The target was a DUF7668 domain-containing protein from Rhodospirillales.

Target sequence: MAKATRFSLSDGERQAIADLVGVLARGAFEDLVRDGRAGRLSAAELKRVIAQYGRRLTELPGSAFDLADCYRLEDKPEKLAIDLPLWTVEDGRSDLTLSLTLQRMGSEIALRIDDLHVL

Starting nanobody (VHH), numbered sequentially along the chain: QVQLVESGGGLVQAGGSLRLSCAASESISSFDTMGWFRQAPGPEREFVATIRWEFGKPYYRNSVKGRFTISRDNAKNTVYLQMNNMKPEDTAVYYCAASRGDAISLPGLFDYWGQGTQVTVSS

Here is the predicted structure of the unmutated complex.
């Protein structure tokens, strides 16, 4: 059975996630679809989920990563699953959670959205 | 062709327990995510509990955390939902769902669905 463990994200990985959240906060969903970071979600689906939540997303504060749940498998150390709360103008930290897969590819990383949901 | 068949639904008094089963027509390890959604009277099917096979990571709707437990039996190609301390607001048709992606909670990301089983919680 594959084992999931918690771990810390590198500075580069944190920056890649922060950049993705910045695109979400700007509402530039088509950019995420174009570059593959939207995963299986369409721009319309991302827009709908965020609009239904009813708050304005902001950039992540530096401390946001202290709240991330990060998992990797012992037998697949280059693939990471991340659950991260998003921030909003109205509430600060929110219960709207971004679920991501991060794939380490040598010196590069690939990042995609798996889901966006309220915890 | 993939088929998911739910069973174990029924009538239960508030505070009671039920266990739902979802039998799959092929190996459940062939899916990345399986789990349960429900639809009460109203327009939307809501996430209840899912599990990501690769990580063994369960996800729960907040209102069911601590009361519901998702589990699986690969040998029987079956996923279970143990529902304890049930409340009238748990009344719904419960659907088993599966995805060949890393889906968690959005119904549109789930590729296969059962026909549903009614769960009714009386006060």
């Amino acid at each position: 059975m594959a084992k999931a463990t918690r771990f810390s994200l590198s500075d580069g990985e944190r920056q890649a996630i922060a950049d993705l959240v910045g695109v979400l906060a700007r509402g530039a969903f088509e950019d995420l679809v174009r570059d593959g970071r939207a995963g299986r979600l369409s721009a319309a689906e991302l827009k709908r989920v965020i609009a239904q939540y009813g708050r304005r997303l902001t950039e992540l504060p530096g401390s946001a990563f202290d709240l991330a749940d990060c998992y990797r498998l012992e037998d697949k150390p280059e693939k990471l699953a991340i659950d991260l709360p998003l921030w909003t103008v109205e509430d600060g930290r929110s219960d709207l959670t971004l679920s991501l897969t991060l794939q380490r590819m040598g010196s590069e990383i690939a990042l995609r959205i798996d889901d966006l949901h309220v915890l | 062709q993939v088929q998911l068949v739910e069973s174990g639904g029924g009538l239960v008094q508030a505070g009671g327990s039920l266990r739902l089963s979802c039998a799959a027509s092929e190996s459940i390890s062939s899916f990345d995510t399986m789990g349960w959604f429900r639809q009460a009277p109203g327009p939307e099917r809501e996430f209840v509990a899912t599990i990501r096979w690769e990580f063994g990571k369960p996800y729960y709707r907040n209102s069911v955390k601590g009361r519901f437990t998702i589990s699986r039996d690969n040998a029987k190609n079956t996923v279970y939902l143990q529902m304890n301390n049930m409340k009238p607001e748990d009344t719904a048709v419960y659907y088993c769902a599966a995805s060949r992606g890393d889906a968690i909670s959005l119904p549109g990301l789930f590729d296969y669905w059962g026909q549903g089983t009614q769960v009714t919680v009386s006060s």

Every structure and binding outcome described here was predicted by computation, and none was measured.

## Design 1: Gly101Lys

Gly101Lys, in the binder's CDR3, was predicted to destabilize the complex severely. The glycine had only grazed target Arg40, whereas the lysine lay against it, and binder Leu106 lost its packing on target Val49. Placing a long, positive side chain beside an arginine was a plausible cause. The starting sequence remained the reference, the best design so far.

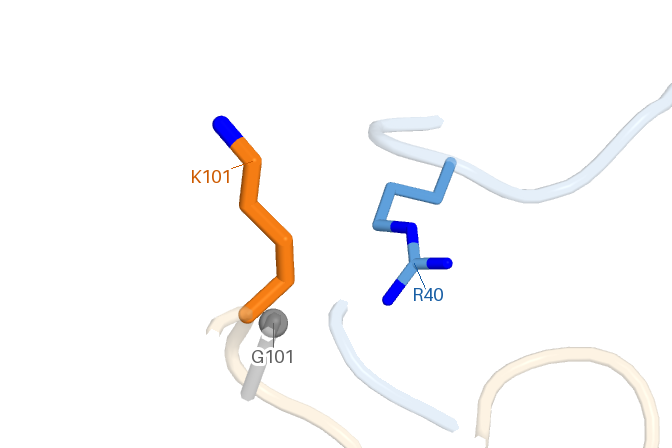
Gly101Lys beside target Arg40, with the old side chain in gray, the new one in orange and target residues in blue. Only one of the repeated predictions is pictured each time, with dashes for its possible hydrogen bonds; the text follows the consensus of the predictions, so the two can differ.

## Design 2: Leu106Thr

Predicted affinity rose with Leu106Thr in CDR3. Leucine had packed against target Val49 and Asp115. Threonine gave up that packing, kept the backbone hydrogen bond to Asp115 and added another through its side chain, suggesting that a small hydroxyl suited this acidic neighbor. Hydrogen bonds also appeared from binder Arg52, Asn62 and Ser105 to target Thr101, Leu119 and His117, respectively, so the benefit may have been spread out. This design became the reference.

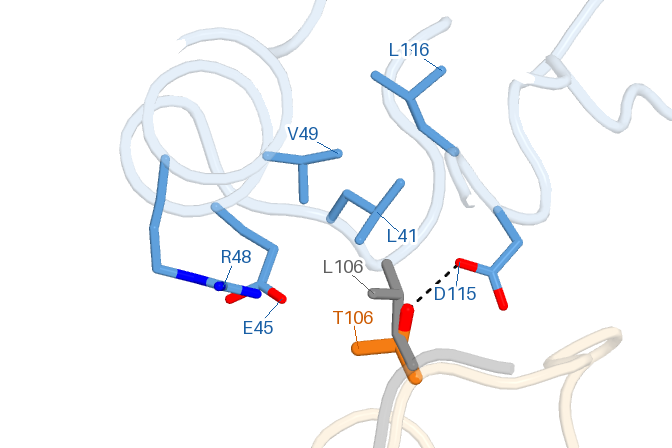
Leu106Thr with target Leu41, Glu45, Arg48, Val49, Asp115 and Leu116.

## Design 3: Glu54Trp + Asp111Asn

Combining Glu54Trp in CDR2 with Asp111Asn in CDR3 made predicted affinity fall sharply. Glu54 had formed salt bridges with target Lys76 and Lys79, while tryptophan offered only packing, on target Ala2, Leu73 and Lys76. Asp111 had paired with target Arg40, which asparagine hardly reached. Other contacts shifted too, including new salt bridges from binder Lys57. Removing acids that faced basic residues probably hurt, but the loss could not be divided between the substitutions. Neither was kept.

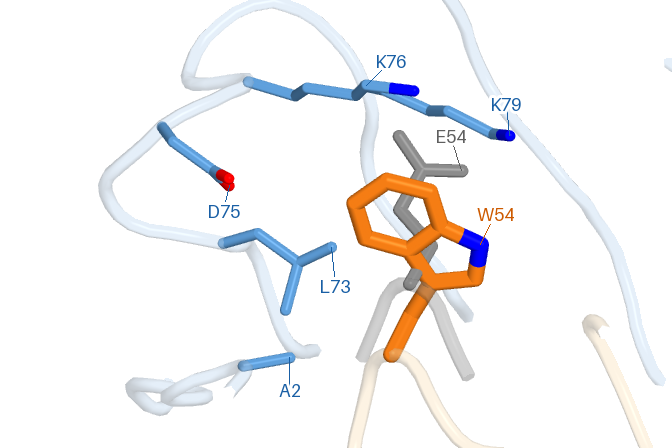
Glu54Trp with target Ala2, Leu73, Asp75, Lys76 and Lys79.

## Design 4: Lys57Ser

The CDR2 substitution Lys57Ser was predicted to destabilize the complex. Lysine had both packed on target Tyr71 and hydrogen-bonded to it, but serine made only marginal contact, and binder Arg52 lost its hydrogen bond to target Thr101. Serine was apparently too short to engage the tyrosine, and the reference kept Lys57.

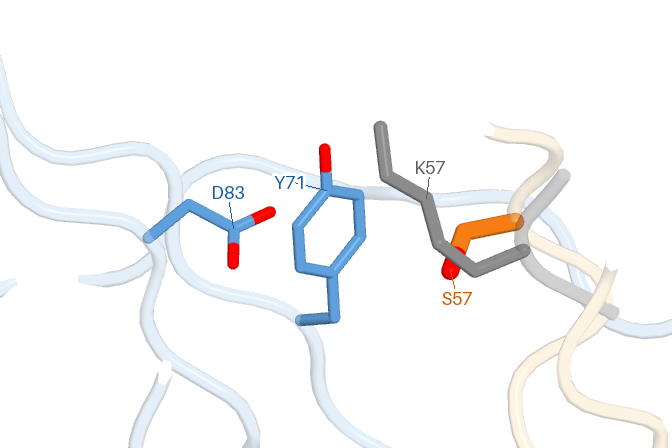
Lys57Ser with target Tyr71 and Asp83.

## Design 5: Ser105Val

Ser105Val in CDR3 was predicted to stabilize the complex. Valine lost the serine's hydrogen bond to target His117, but still packed on that ring and kept the backbone bond to target Asp115. Elsewhere, binder Tyr59 gained packing on target Leu119, and binder Asp102 a salt bridge with target Lys79. Valine favors extended backbone conformations, which may have helped this stretch lie along the target's strand. The new reference carried Val105 and Thr106.

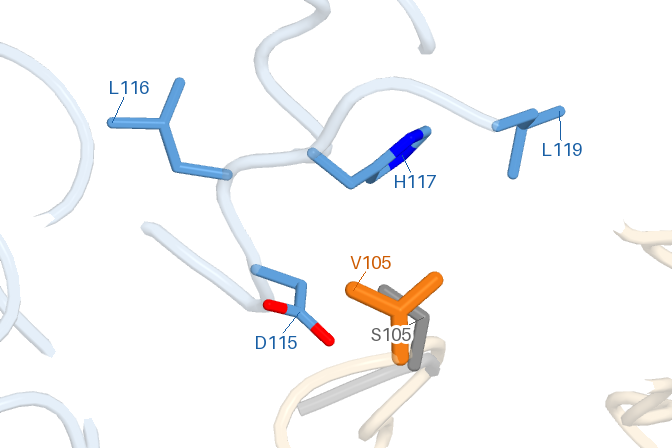
Ser105Val with target Asp115, Leu116, His117 and Leu119.

## Design 6: Thr106Glu

With Thr106Glu, predicted affinity fell. The backbone hydrogen bond to target Asp115 survived, but the one from the side chain did not. Glutamate formed a salt bridge with target Arg48 while also coming close to the like-charged target Glu45. Repulsion in this partly acidic patch may have outweighed the new ion pair, and threonine stayed.

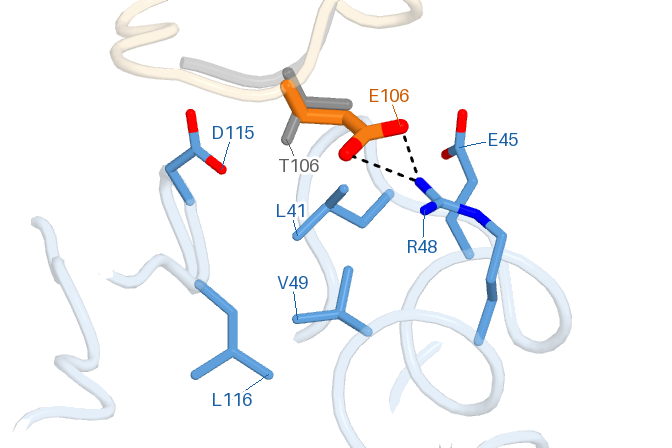
Thr106Glu with target Leu41, Glu45, Arg48, Val49, Asp115 and Leu116.

## Design 7: Tyr59Asn

A large drop in predicted affinity followed Tyr59Asn in CDR2. Tyrosine had hydrogen-bonded to target Asp83 and packed against both it and target Leu119. Asparagine merely brushed Leu119, and a new salt bridge from binder Arg52 to Asp83 did not make up the difference. A polar group seemed insufficient without the ring's reach and surface, so Tyr59 was retained.

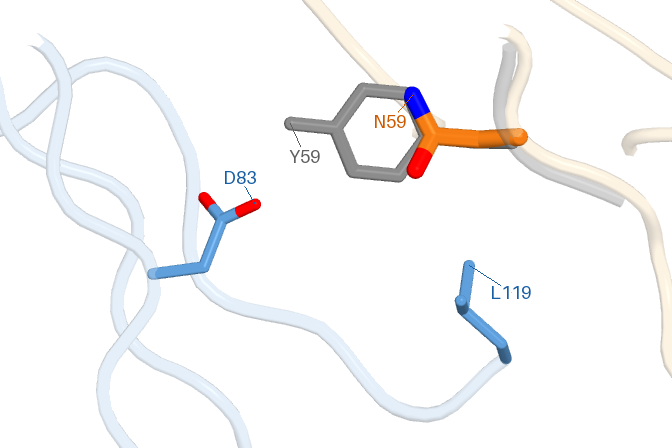
Tyr59Asn with target Asp83 and Leu119.

## Design 8: Val105Arg

Val105Arg was predicted to destabilize the complex greatly. Arginine kept the backbone bond to target Asp115 and the packing on target His117, and even added a hydrogen bond to the backbone of target Val118. These contacts did not explain the loss. Confining a long, charged side chain where a compact one had fitted may have been costly. The reference was unchanged.

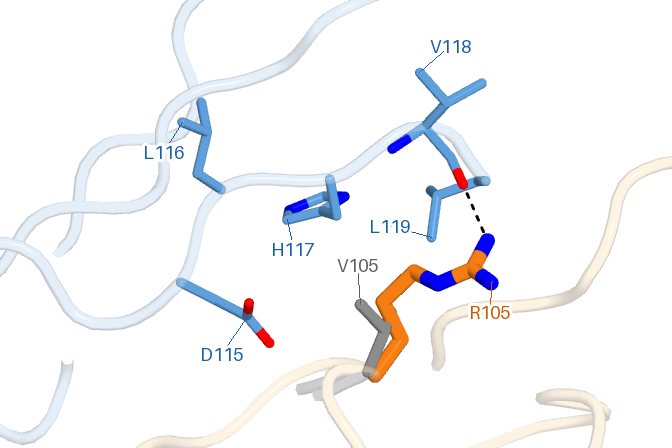
Val105Arg with target Asp115, Leu116, His117, Val118 and Leu119.

## Design 9: Phe55Asp

Predicted affinity fell steeply with Phe55Asp in CDR2. The phenyl ring had rested on a largely nonpolar patch formed by target Ala4, Tyr71, Leu73 and Ala81. Aspartate touched only Ala4 and Leu73. It covered less of the patch and brought a charge with no partner, both likely penalties, and it was not carried forward.

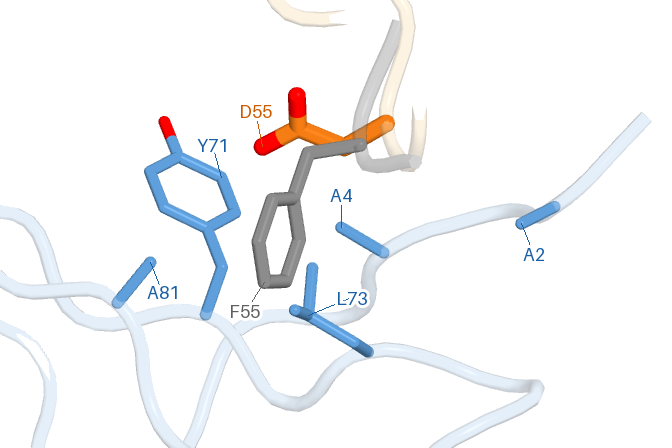
Phe55Asp with target Ala2, Ala4, Tyr71, Leu73 and Ala81.

## Design 10: Ile104Gly

In CDR3, Ile104Gly was predicted to destabilize the complex by a wide margin. Isoleucine had packed on target Asp115 and His117 and made a backbone hydrogen bond to Asp115. Glycine kept none of this, only skimming target Asp114 and Asp115, although binder Tyr59 now reached His117. The loss of even the backbone bond suggested that the branched side chain helped hold the loop in position. Ile104 stayed.

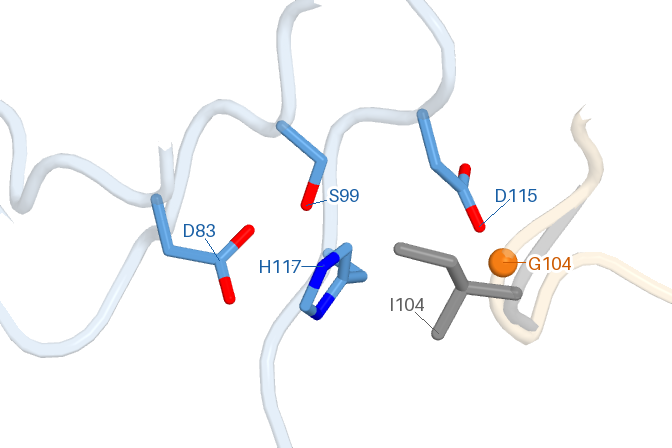
Ile104Gly with target Asp83, Ser99, Asp115 and His117.

## Design 11: Tyr59Trp

Tyr59Trp lowered predicted affinity. Tryptophan preserved the packing on target Asp83 and Leu119 and extended it to target His117, while binder Lys57 gained a salt bridge with Asp83. However, the tyrosine's hydrogen bond to Asp83 was gone. Since asparagine had cost more, an aromatic ring appeared to supply part of what this position needed, and the hydroxyl perhaps the rest. The reference kept tyrosine.

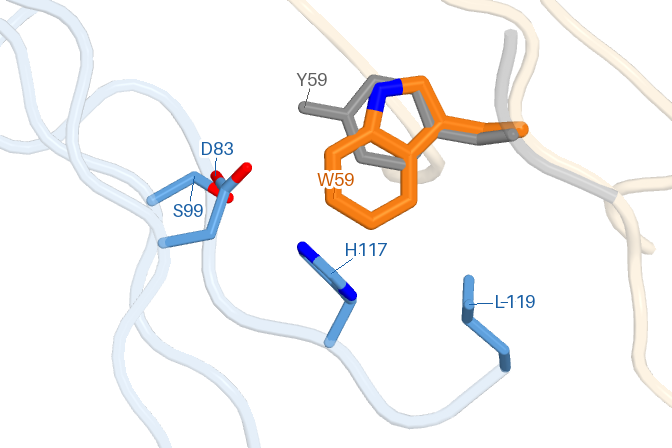
Tyr59Trp with target Asp83, Ser99, His117 and Leu119.

## Design 12: Val105His + Leu109Gln

For the CDR3 pair Val105His + Leu109Gln, predicted affinity fell drastically, and the binder could not be placed reliably on the target. In the reference, Val105 had packed on target His117, and Leu109 on target Arg40, Leu41 and Asp115, with a backbone bond to Arg40. Both nonpolar side chains had become more polar, but there were no trustworthy new contacts to interpret, and neither substitution could be blamed individually. Both were discarded.

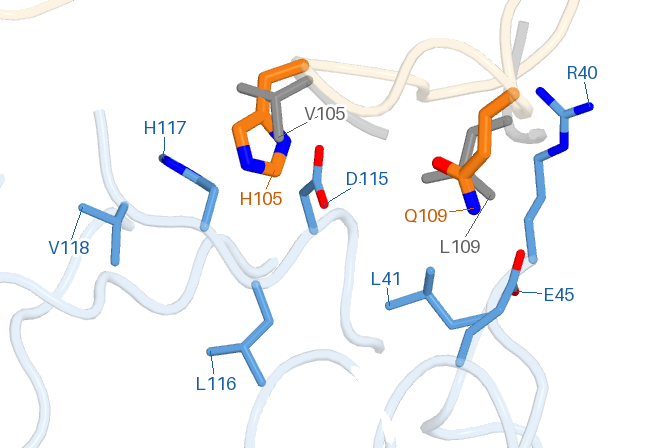
Val105His + Leu109Gln with target Arg40, Leu41, Glu45, Asp115 and His117.

## Design 13: Lys57Arg + Asp102Ser

Lys57Arg in CDR2 and Asp102Ser in CDR3 together left predicted affinity essentially unchanged. Arginine kept the lysine's contacts with target Tyr71 and added salt bridges to target Asp69 and Asp83. Serine gave up the aspartate's salt bridges with target Lys79 and Arg112, but replaced a like-charge approach to target Asp114 with a hydrogen bond, and its backbone bonded to target Arg40. Binder Phe55 also lost its packing on Tyr71. Gains and losses may have canceled, and the reference stood.

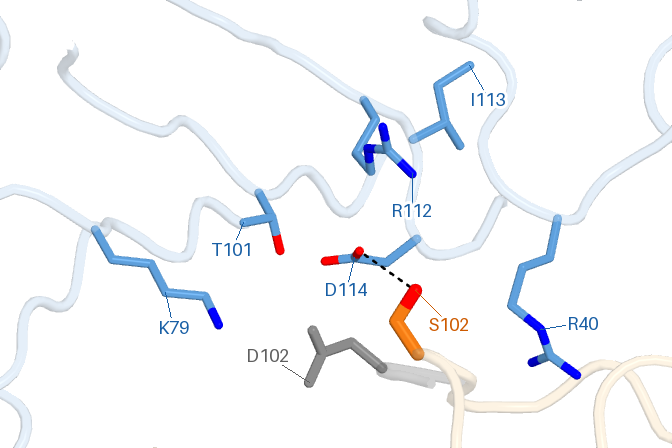
Asp102Ser with target Arg40, Lys79, Arg112 and Asp114.

## Design 14: Gly101Asp

Gly101Asp was predicted to destabilize the complex. Where glycine had scarcely met target Arg40, aspartate packed against it and formed a salt bridge, so the contacts did not account for the result. Lysine had been more damaging here, which suggested that charge mattered. Yet both lost to glycine, perhaps because the loop needed its flexibility or small size. Gly101 remained.

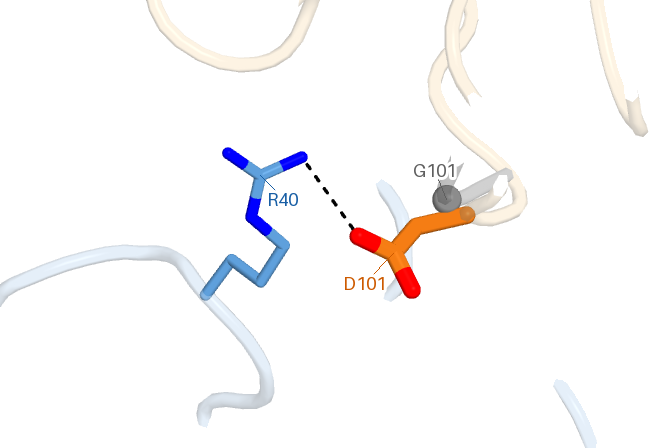
Gly101Asp beside target Arg40.

## Design 15: Asp102Val + Thr106Asn

Predicted affinity held about level with Asp102Val + Thr106Asn in CDR3. Valine lost the salt bridges to target Lys79 and Arg112, but packed on target Asp114 without charge repulsion and made a backbone bond to target Arg40. Asparagine retained only the backbone bond to target Asp115, and binder Lys57 gained a salt bridge with target Asp83. Neither the charge at 102 nor the hydroxyl at 106 seemed indispensable, although the pairing could have hidden opposing effects. The reference did not change.

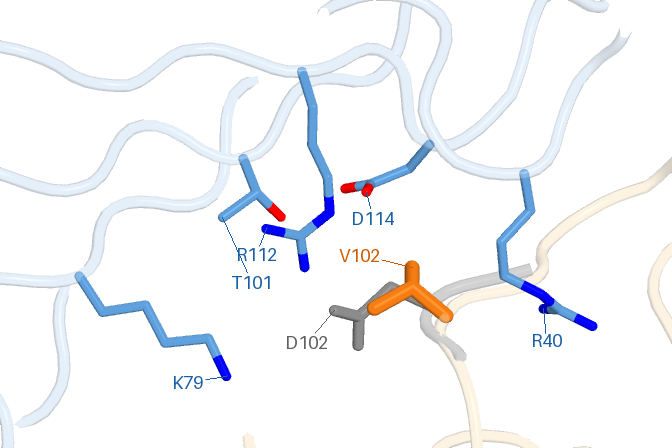
Asp102Val with target Arg40, Lys79, Arg112 and Asp114.

## Design 16: Trp53Ile + Phe55Tyr

The CDR2 pair Trp53Ile + Phe55Tyr was predicted to stabilize the complex. Neither residue at 53 made lasting contact with the target. Tyrosine at 55 kept the packing on target Tyr71, Leu73 and Ala81 and exchanged target Ala4 for Arg72, while binder Arg52 lost its salt bridge with target Asp114. The gain could have come from the ring's altered fit or from an indirect effect of Ile53 on the loop, as neither was tested alone. Both were carried forward.

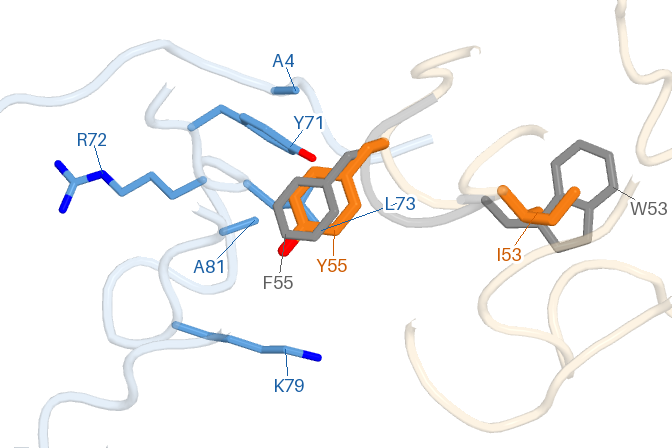
Trp53Ile + Phe55Tyr with target Ala4, Tyr71, Arg72, Leu73, Lys79 and Ala81.

## The final design

The best design overall carried Trp53Ile + Phe55Tyr + Ser105Val + Leu106Thr. Its interface was modeled with confidence, and its predicted affinity was far above that of the starting nanobody.

Final sequence: QVQLVESGGGLVQAGGSLRLSCAASESISSFDTMGWFRQAPGPEREFVATIRIEYGKPYYRNSVKGRFTISRDNAKNTVYLQMNNMKPEDTAVYYCAASRGDAIVTPGLFDYWGQGTQVTVSS

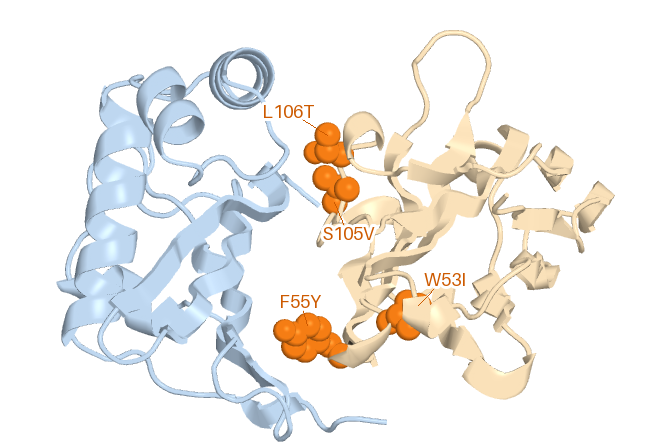
The whole final complex, with the target in pale blue, the binder in pale orange and the side chains that differ from the start as orange spheres.

## What this target wants from a binder

The predictions favored a CDR3 whose backbone at 104 to 106 hydrogen-bonded to target Asp115, with branched, uncharged side chains along that stretch. Isoleucine at 104 and valine at 105 packed on target His117, and a small polar residue, threonine, suited 106. Glycine was preferred at 101. Binder Leu109 and Asp111 engaged target Arg40, though each was only changed as part of a pair.

In CDR2, the models favored an aromatic ring at 55 over target Tyr71, Leu73 and Ala81, a long basic side chain at 57 against Tyr71, and tyrosine at 59 to reach target Asp83 and Leu119. An acid at 54 facing target Lys76 also looked useful, again on paired evidence, while 102 appeared more tolerant.

The predictions argued against sharply shortening the side chains at 55, 57, 59 or 104, enlarging 59 to tryptophan, or introducing charge at 55, 101, 105 or 106. An added salt bridge or hydrogen bond did not by itself ensure higher predicted affinity.